How does a small helical protein grip a surface that is mostly grease, with a few positive charges set into it? That is the problem posed by this site on a STAS/SEC14 domain-containing protein from Lysobacter. Its helices and loops expose methionines, leucines, valines and aromatic rings, interspersed with arginines. Nonpolar groups generally benefit from being hidden from water, while charged groups need either water or a polar partner.

The target sequence: MVIEILQVAPHVAAFHFTGQLTGEDYDTCIGAVETKLSLNPRIGIFTDLTGLTGMSAEAMAKDVRYGLGKLGELKRFARSAMVTEREWLARVSSFTGMLVPGIELQTFEPAERDAAMAWVSRPIAPH

The starting binder, 63 residues long: SEEELNRASLEAGRYFYEAFNIGFEAEERGEKPLSPETNRRWMKALQDAGVVVREYIRRLRAQ

All structures here are modeled, so read every effect on binding as a prediction, not a measurement.

The binder presents two helices joined by a loop. Its first helix runs from the target's R65, past M60, to W88, and its second lies against the target's F95, L68 and L71. Each round makes changes to the template, meaning the best design so far, and is judged against it.

In round 1, which way, if any, would L46Y/Q47E move binding?

Prediction: Downward. Both positions are on the binder's second helix, where L46 rests against the target's V92 and F95, and Q47 also touches F95. Tyrosine keeps V92, reaches L99 and hydrogen bonds to T96, but neither new residue holds F95. Uncovering that ring may cost more than the hydrogen bond returns, though the two changes can't be separated.

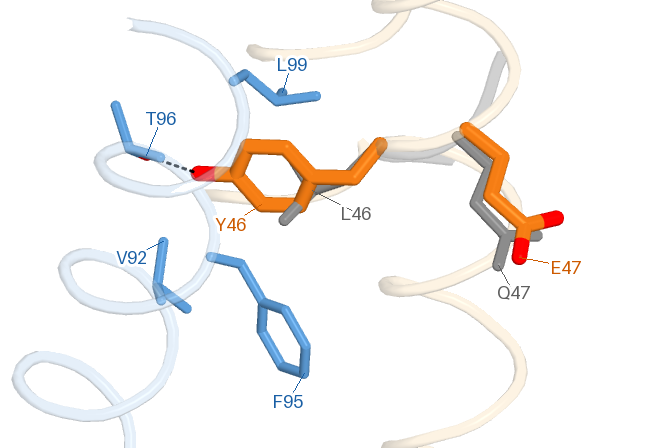
L46Y/Q47E near the target's V92, F95, T96 and L99, with old side chains in gray, new ones in orange and target residues in blue. Here and below, any dashes link polar atoms that lie close in one sampled model; the text follows the consensus of the predictions, so the two can differ.

Would A8M/L34D leave the binder holding the target any differently?

Prediction: Yes, more weakly. The binder's loop residue L34 nestles against the target's E87, W88 and R91, whereas aspartate only grazes R91. A short, charged side chain is plausibly a poor cover for tryptophan. On the first helix, methionine at 8 finds no lasting partner, and the binder's E2 loses its salt bridge to the target's R65, so the trouble could lie at either end.

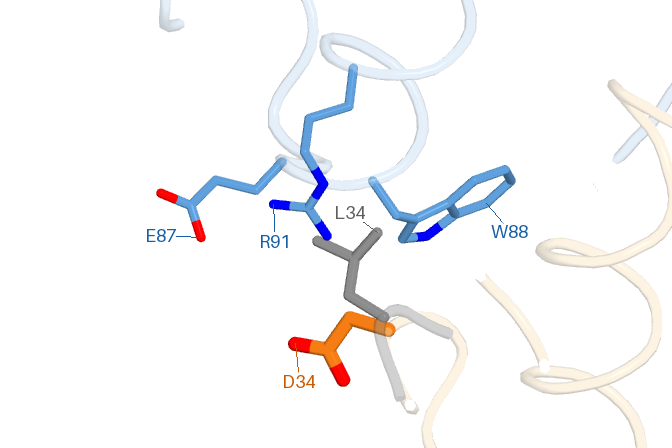
L34D beside the target's E87, W88 and R91.

Suppose we swap in F20L/Y56F. Is that an upgrade for binding?

Prediction: No, more of a wash. At position 20, on the first helix, leucine keeps the target's M55 and M60 and trades L89 and V92 for W88. At 56, on the second, phenylalanine meets the target's L68 and L71 just as tyrosine does, suggesting that the hydroxyl adds little. The template stays as it is.

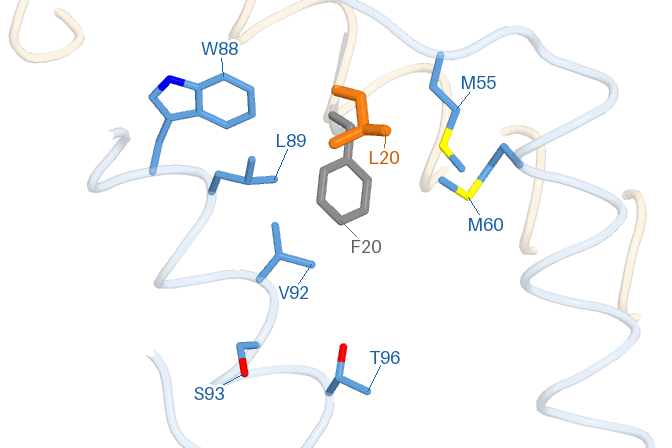
F20L among the target's M55, M60, W88, L89, V92, S93 and T96.

Where would L46T on its own take binding?

Prediction: Downward. Threonine still touches the target's F95 but loses V92, and the binder's neighboring Q47 slips off F95. Threonine is shorter and more polar than leucine, and is less comfortable in a helix. This single change suggests that position 46 needs enough nonpolar reach to span both target residues.

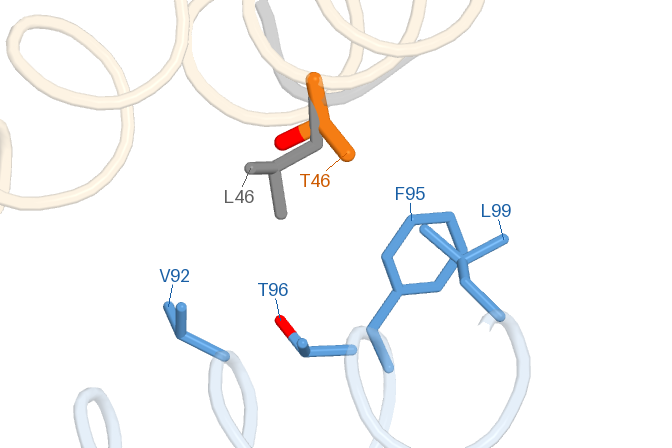
L46T facing the target's V92, F95, T96 and L99.

Would the binder hold on any differently with E2Q?

Prediction: Yes, more weakly. Near the start of the first helix, E2 forms a salt bridge with the target's R65. Glutamine is nearly the same shape but uncharged, and makes no persistent contact. The binder's N6 also loses its hydrogen bond to R65, and its L5 leaves R65 and L68. The charge pair appears to pin down this whole end of the helix.

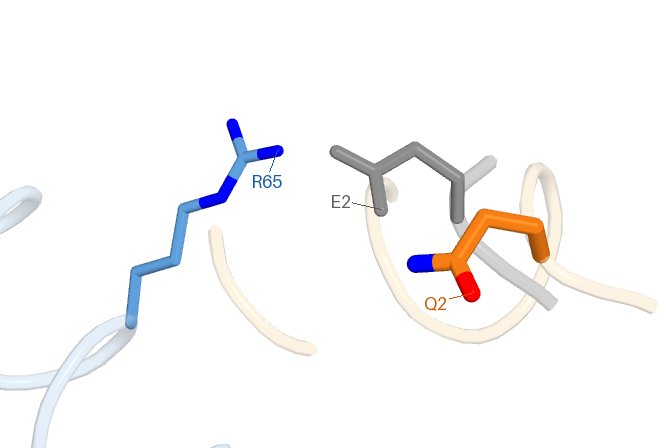
E2Q and the target's R65.

Say we try S9A/V51P. Does binding get an upgrade?

Prediction: No, a severe downgrade. The binder's S9 lies against the target's R65, while alanine here only brushes L68, and the binder's L5 loses both of those partners. Position 51 has no regular contact before or after, but it is inside the second helix, where proline removes a backbone hydrogen bond. A distorted helix is a likely explanation, although this pair doesn't isolate it.

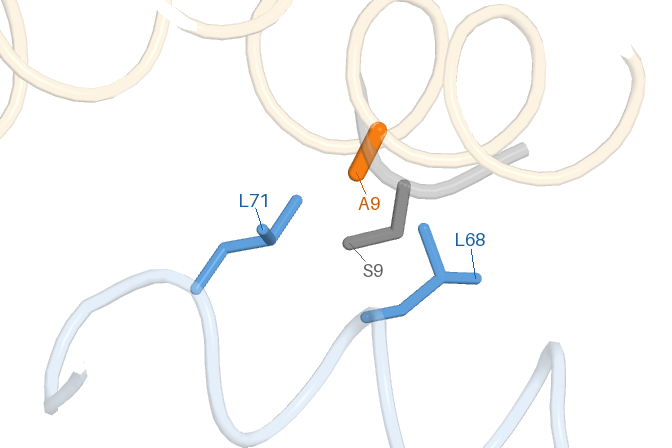
S9A near the target's L68 and L71, with the old binder laid onto the new pose.

In what direction would F20Y/G23V shift binding?

Prediction: Neither; it stays about level. Tyrosine at 20 keeps the target's M55, M60 and V92, exchanging L89 for W88. One helical turn along, valine makes a proper contact with W88, which glycine hardly reaches. But the binder's E27 and P33 stop leaning on that tryptophan, so its cover seems to be redistributed with little net gain.

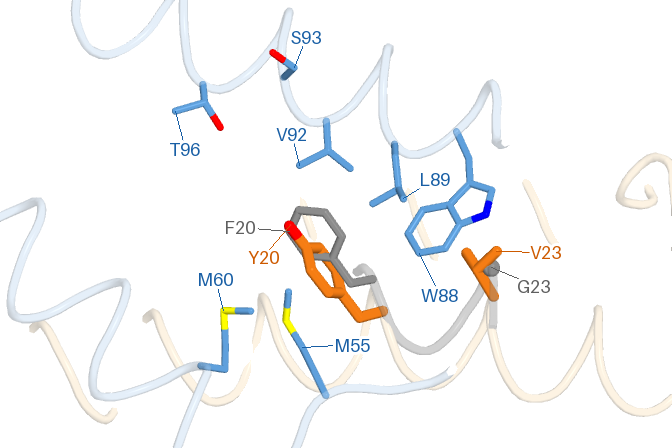
F20Y/G23V with the target's M55, M60, W88, L89, V92, S93 and T96.

Would L60I make any difference to binding?

Prediction: No, essentially none. Near the end of the binder's second helix, leucine and isoleucine alike just skim the target's L71. The binder's W42 loses contact with the target's F95, without evident cost. Swapping one greasy isomer for another seems to matter little at this edge of the interface.

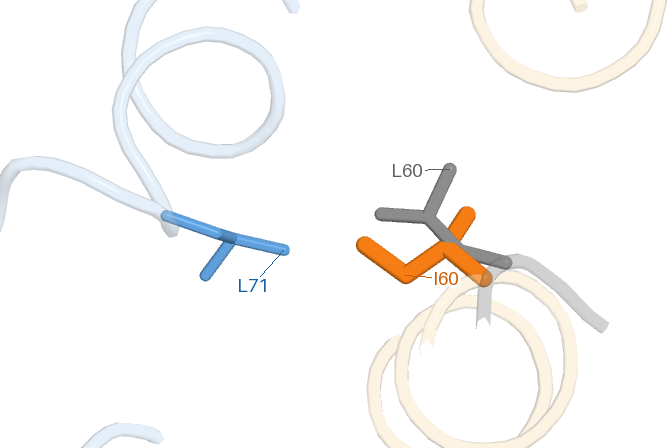
L60I next to the target's L71.

Would swapping in S9I/L34M count as an upgrade?

Prediction: No, a steep downgrade. Isoleucine at 9 keeps the target's R65 and adds V64, and methionine at 34 retains leucine's partners, the target's E87, W88 and R91. The binder's L5 does lose R65, but the contacts don't explain a drop this large. A bulky, branched residue at 9 may crowd the helix against the target, though L34M could contribute too.

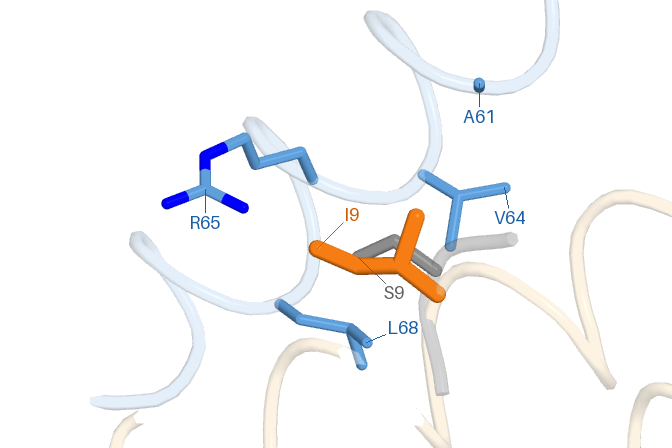
S9I amid the target's A61, V64, R65 and L68.

Which way does F20I move binding?

Prediction: Upward, and this design becomes the template. Phenylalanine reaches the target's M55, M60, L89 and V92, while isoleucine keeps firm contact only with M55. The gains appear elsewhere: the binder's F24 meets the target's R86, W42 meets W88, and N39 hydrogen bonds to R91. A smaller side chain may let its neighbors settle, but some of the same gains accompany F20L/Y56F without a benefit, so the contacts are an incomplete explanation.

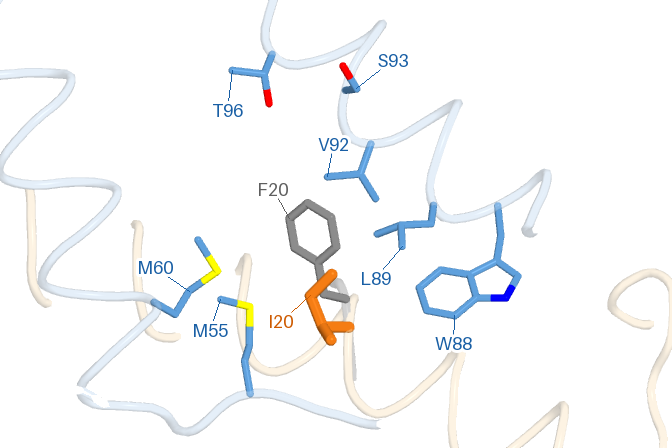
F20I surrounded by the target's M55, M60, W88, L89, V92, S93 and T96.

With I20 now in place, would Q47T change how well the binder binds?

Prediction: No, not appreciably. In this template the binder's Q47 makes only glancing contact with the target's F95, and threonine does the same. The binder's V53 picks up the target's L68, to no clear effect. Position 47 looks peripheral enough to accept either polar side chain.

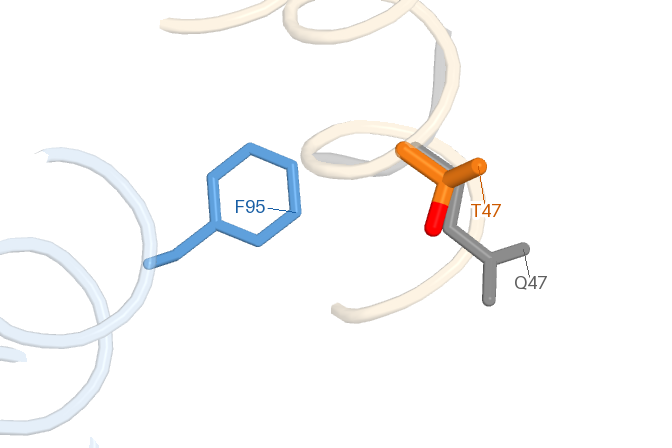
Q47T alongside the target's F95.

Suppose Q47K/R54P goes in. Is binding the better for it?

Prediction: No, it is a major downgrade. Lysine at 47 gives up a faint touch on the target's F95, and proline at 54 still meets the target's L99, as arginine does. So small a difference in contacts hardly accounts for the result. As in round 6, a proline lands within the binder's second helix, making backbone strain the leading suspect, though the lysine isn't cleared.

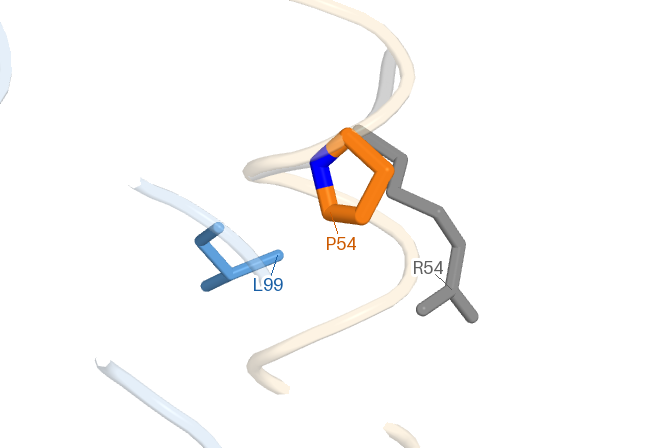
R54P against the target's L99.

In what direction, if any, would S9A/Y17L push binding?

Prediction: Upward, and both changes join I20 in the template. On the first helix, alanine at 9 keeps the target's R65 and adds V64. Leucine at 17 keeps tyrosine's partners, the target's S56, A57 and M60, and adds M55. Both new residues favor helices and suit nonpolar neighbors, so either or both could be responsible. S9A's presence here also strengthens the case against the proline in round 6.

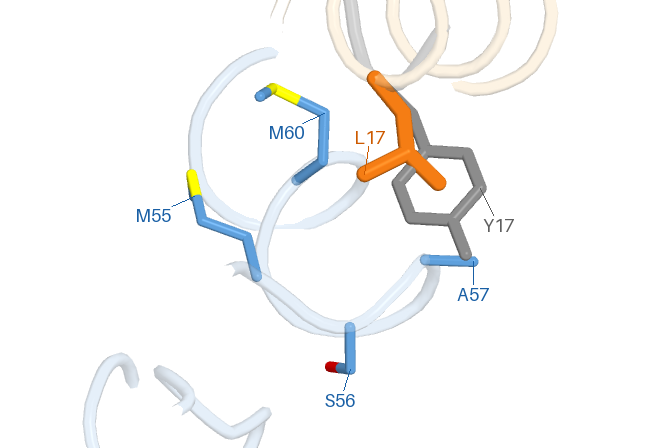
Y17L with the target's M55, S56, A57 and M60.

Would I20F/R54L bind any differently from this new template?

Prediction: No, much the same. The binder's I20 now only brushes the target's M60, W88, L89 and V92. Phenylalanine restores close contact with M55, M60, L89 and V92, while the binder's F16 loses the target's F95. Leucine at 54 touches the target's L99 just as arginine does, suggesting that this contact needs no charge.

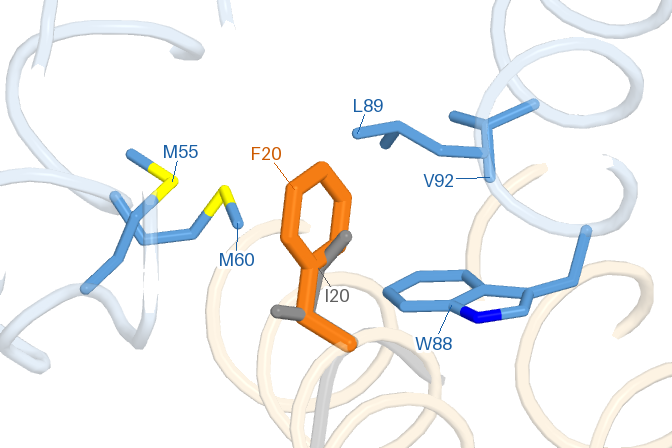
I20F in the patch formed by the target's M55, M60, W88, L89 and V92.

What if we swap in I20F/Q47L: an upgrade?

Prediction: No, a wash. Phenylalanine again fills out the patch around the target's M55 and M60, while the binder's F16 and E27 stop resting against the target's F95 and W88, respectively. Leucine at 47 gets no better hold on F95 than glutamine has. Extra grease presumably does little where it can't be buried.

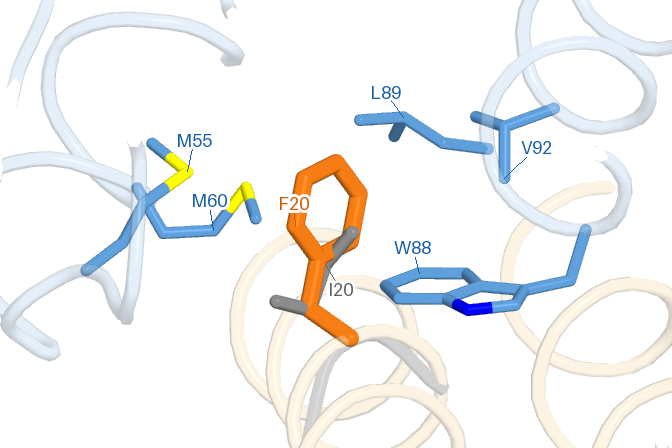
I20F near the target's M55, M60, W88, L89 and V92.

Which way would I20F/N39D tip binding?

Prediction: Neither way; it stays put. Phenylalanine makes the same trades as in the previous round. On the second helix, aspartate turns N39's hydrogen bond with the target's R91 into a salt bridge. Pairing charges means partly stripping them of water, which may be why this bridge brings no visible advantage over an existing hydrogen bond.

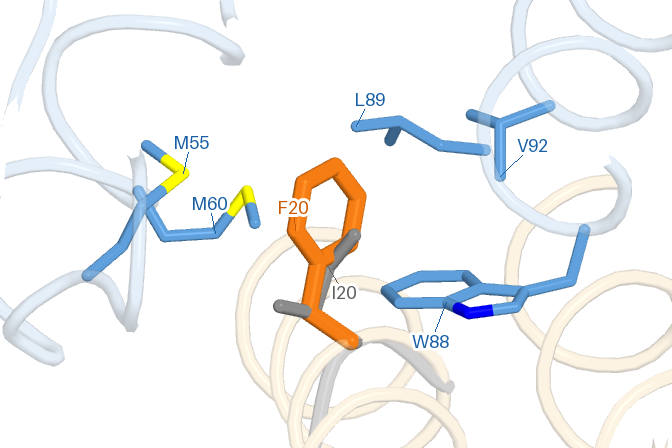
I20F facing the target's M55, M60, W88, L89 and V92.

Would F24S/L34W alter the binder's hold on the target?

Prediction: Yes, it weakens it. Late in the first helix, F24 spreads across the target's L52, T53, G54, R86 and W88, whereas serine just grazes T53 and W88. Tryptophan at 34 touches W88, as leucine does, and adds no new partner. The binder's N39 also loses its hydrogen bond to the target's R91. Removing F24's broad ring is the likelier cause, though it isn't tested alone.

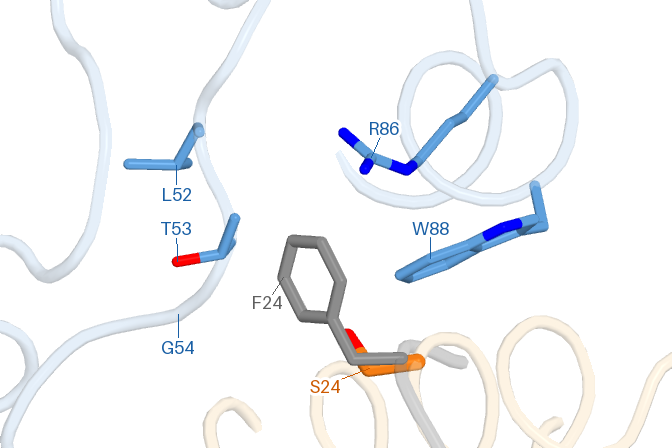
F24S beside the target's L52, T53, G54, R86 and W88.

Suppose I20F goes in by itself. Is that an upgrade?

Prediction: No, about even. The ring regains the target's M55, M60, L89 and V92, with no other contacts changing, and the template keeps I20. Isoleucine's predicted advantage in round 10 therefore doesn't show once A9 and L17 are present. Perhaps L17, which also reaches M55, makes the choice at 20 less important.

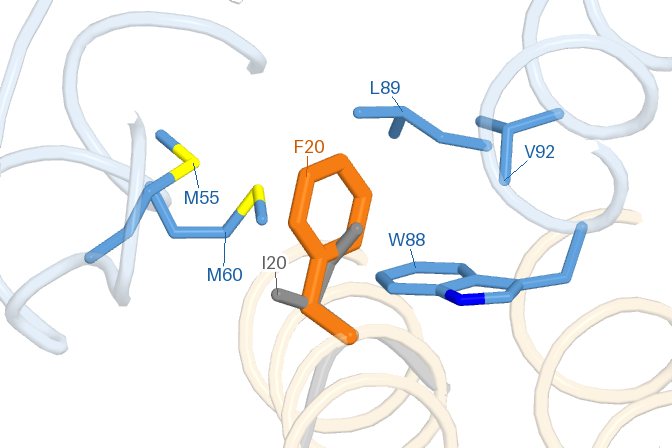
The single change I20F among the target's M55, M60, W88, L89 and V92.

Where would G13W send binding?

Prediction: Sharply downward. In the middle of the first helix, G13 sits in light contact with the target's M60 and V64. Tryptophan hydrogen bonds to the target's D63 and touches T96 and L99, but the binder shifts to a different pose. Its E2 loses the salt bridge to the target's R65, and its L5 leaves R65 and L68. The large ring apparently has no room in the original arrangement.

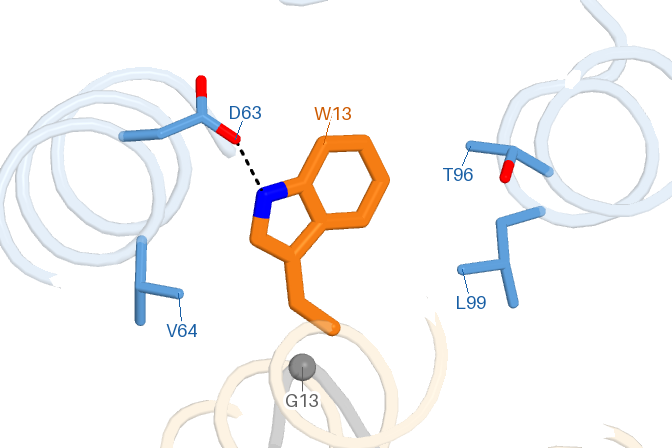
G13W with the target's D63, V64, T96 and L99, and the old binder laid onto the new pose.

The best design overall is the template from round 13, carrying S9A/Y17L/F20I. It is predicted to bind far better than the starting binder, and its interface is modeled with confidence.

Its sequence: SEEELNRAALEAGRYFLEAINIGFEAEERGEKPLSPETNRRWMKALQDAGVVVREYIRRLRAQ

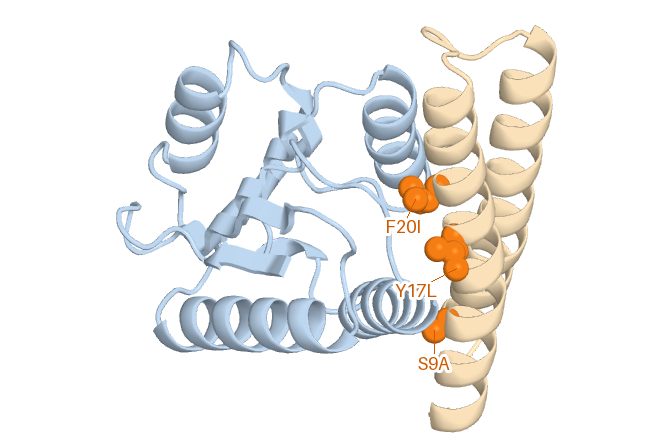
The final complex, with the target in pale blue, the binder in pale orange and side chains that differ from the start as orange spheres.

So what does this target want? The predictions favor a broad nonpolar face with polar anchors at its ends. At one end, the binder needs a negative charge at 2 for the target's R65, supported by L5 and N6. At the other, the modeled binder pairs E27 with the target's R86 and W88, and N39 with R91, where aspartate appears to serve about as well.

Between the anchors, the predictions favor small residues at binder positions 9 and 13, leucine at 17 in combination with alanine at 9, and probably a broad aromatic ring at 24. Position 20 accepts several largely nonpolar side chains, with isoleucine's edge depending on context. Leucine at 46 is preferred for covering the target's V92 and F95. The binder's F16, L34, W42, Y56 and I57 complete the modeled nonpolar face, though none is tested alone, and positions 47 and 60 tolerate modest swaps.

The predictions argue against neutralizing the binder's E2, making its position 46 small and polar, or forcing bulk into position 13. Bulk at 9, charge at 34 and proline inside the second helix also look risky, though each appears only alongside another change. Above all, they favor side chains that fit the existing pose, since new contacts can come at the price of the anchors already there.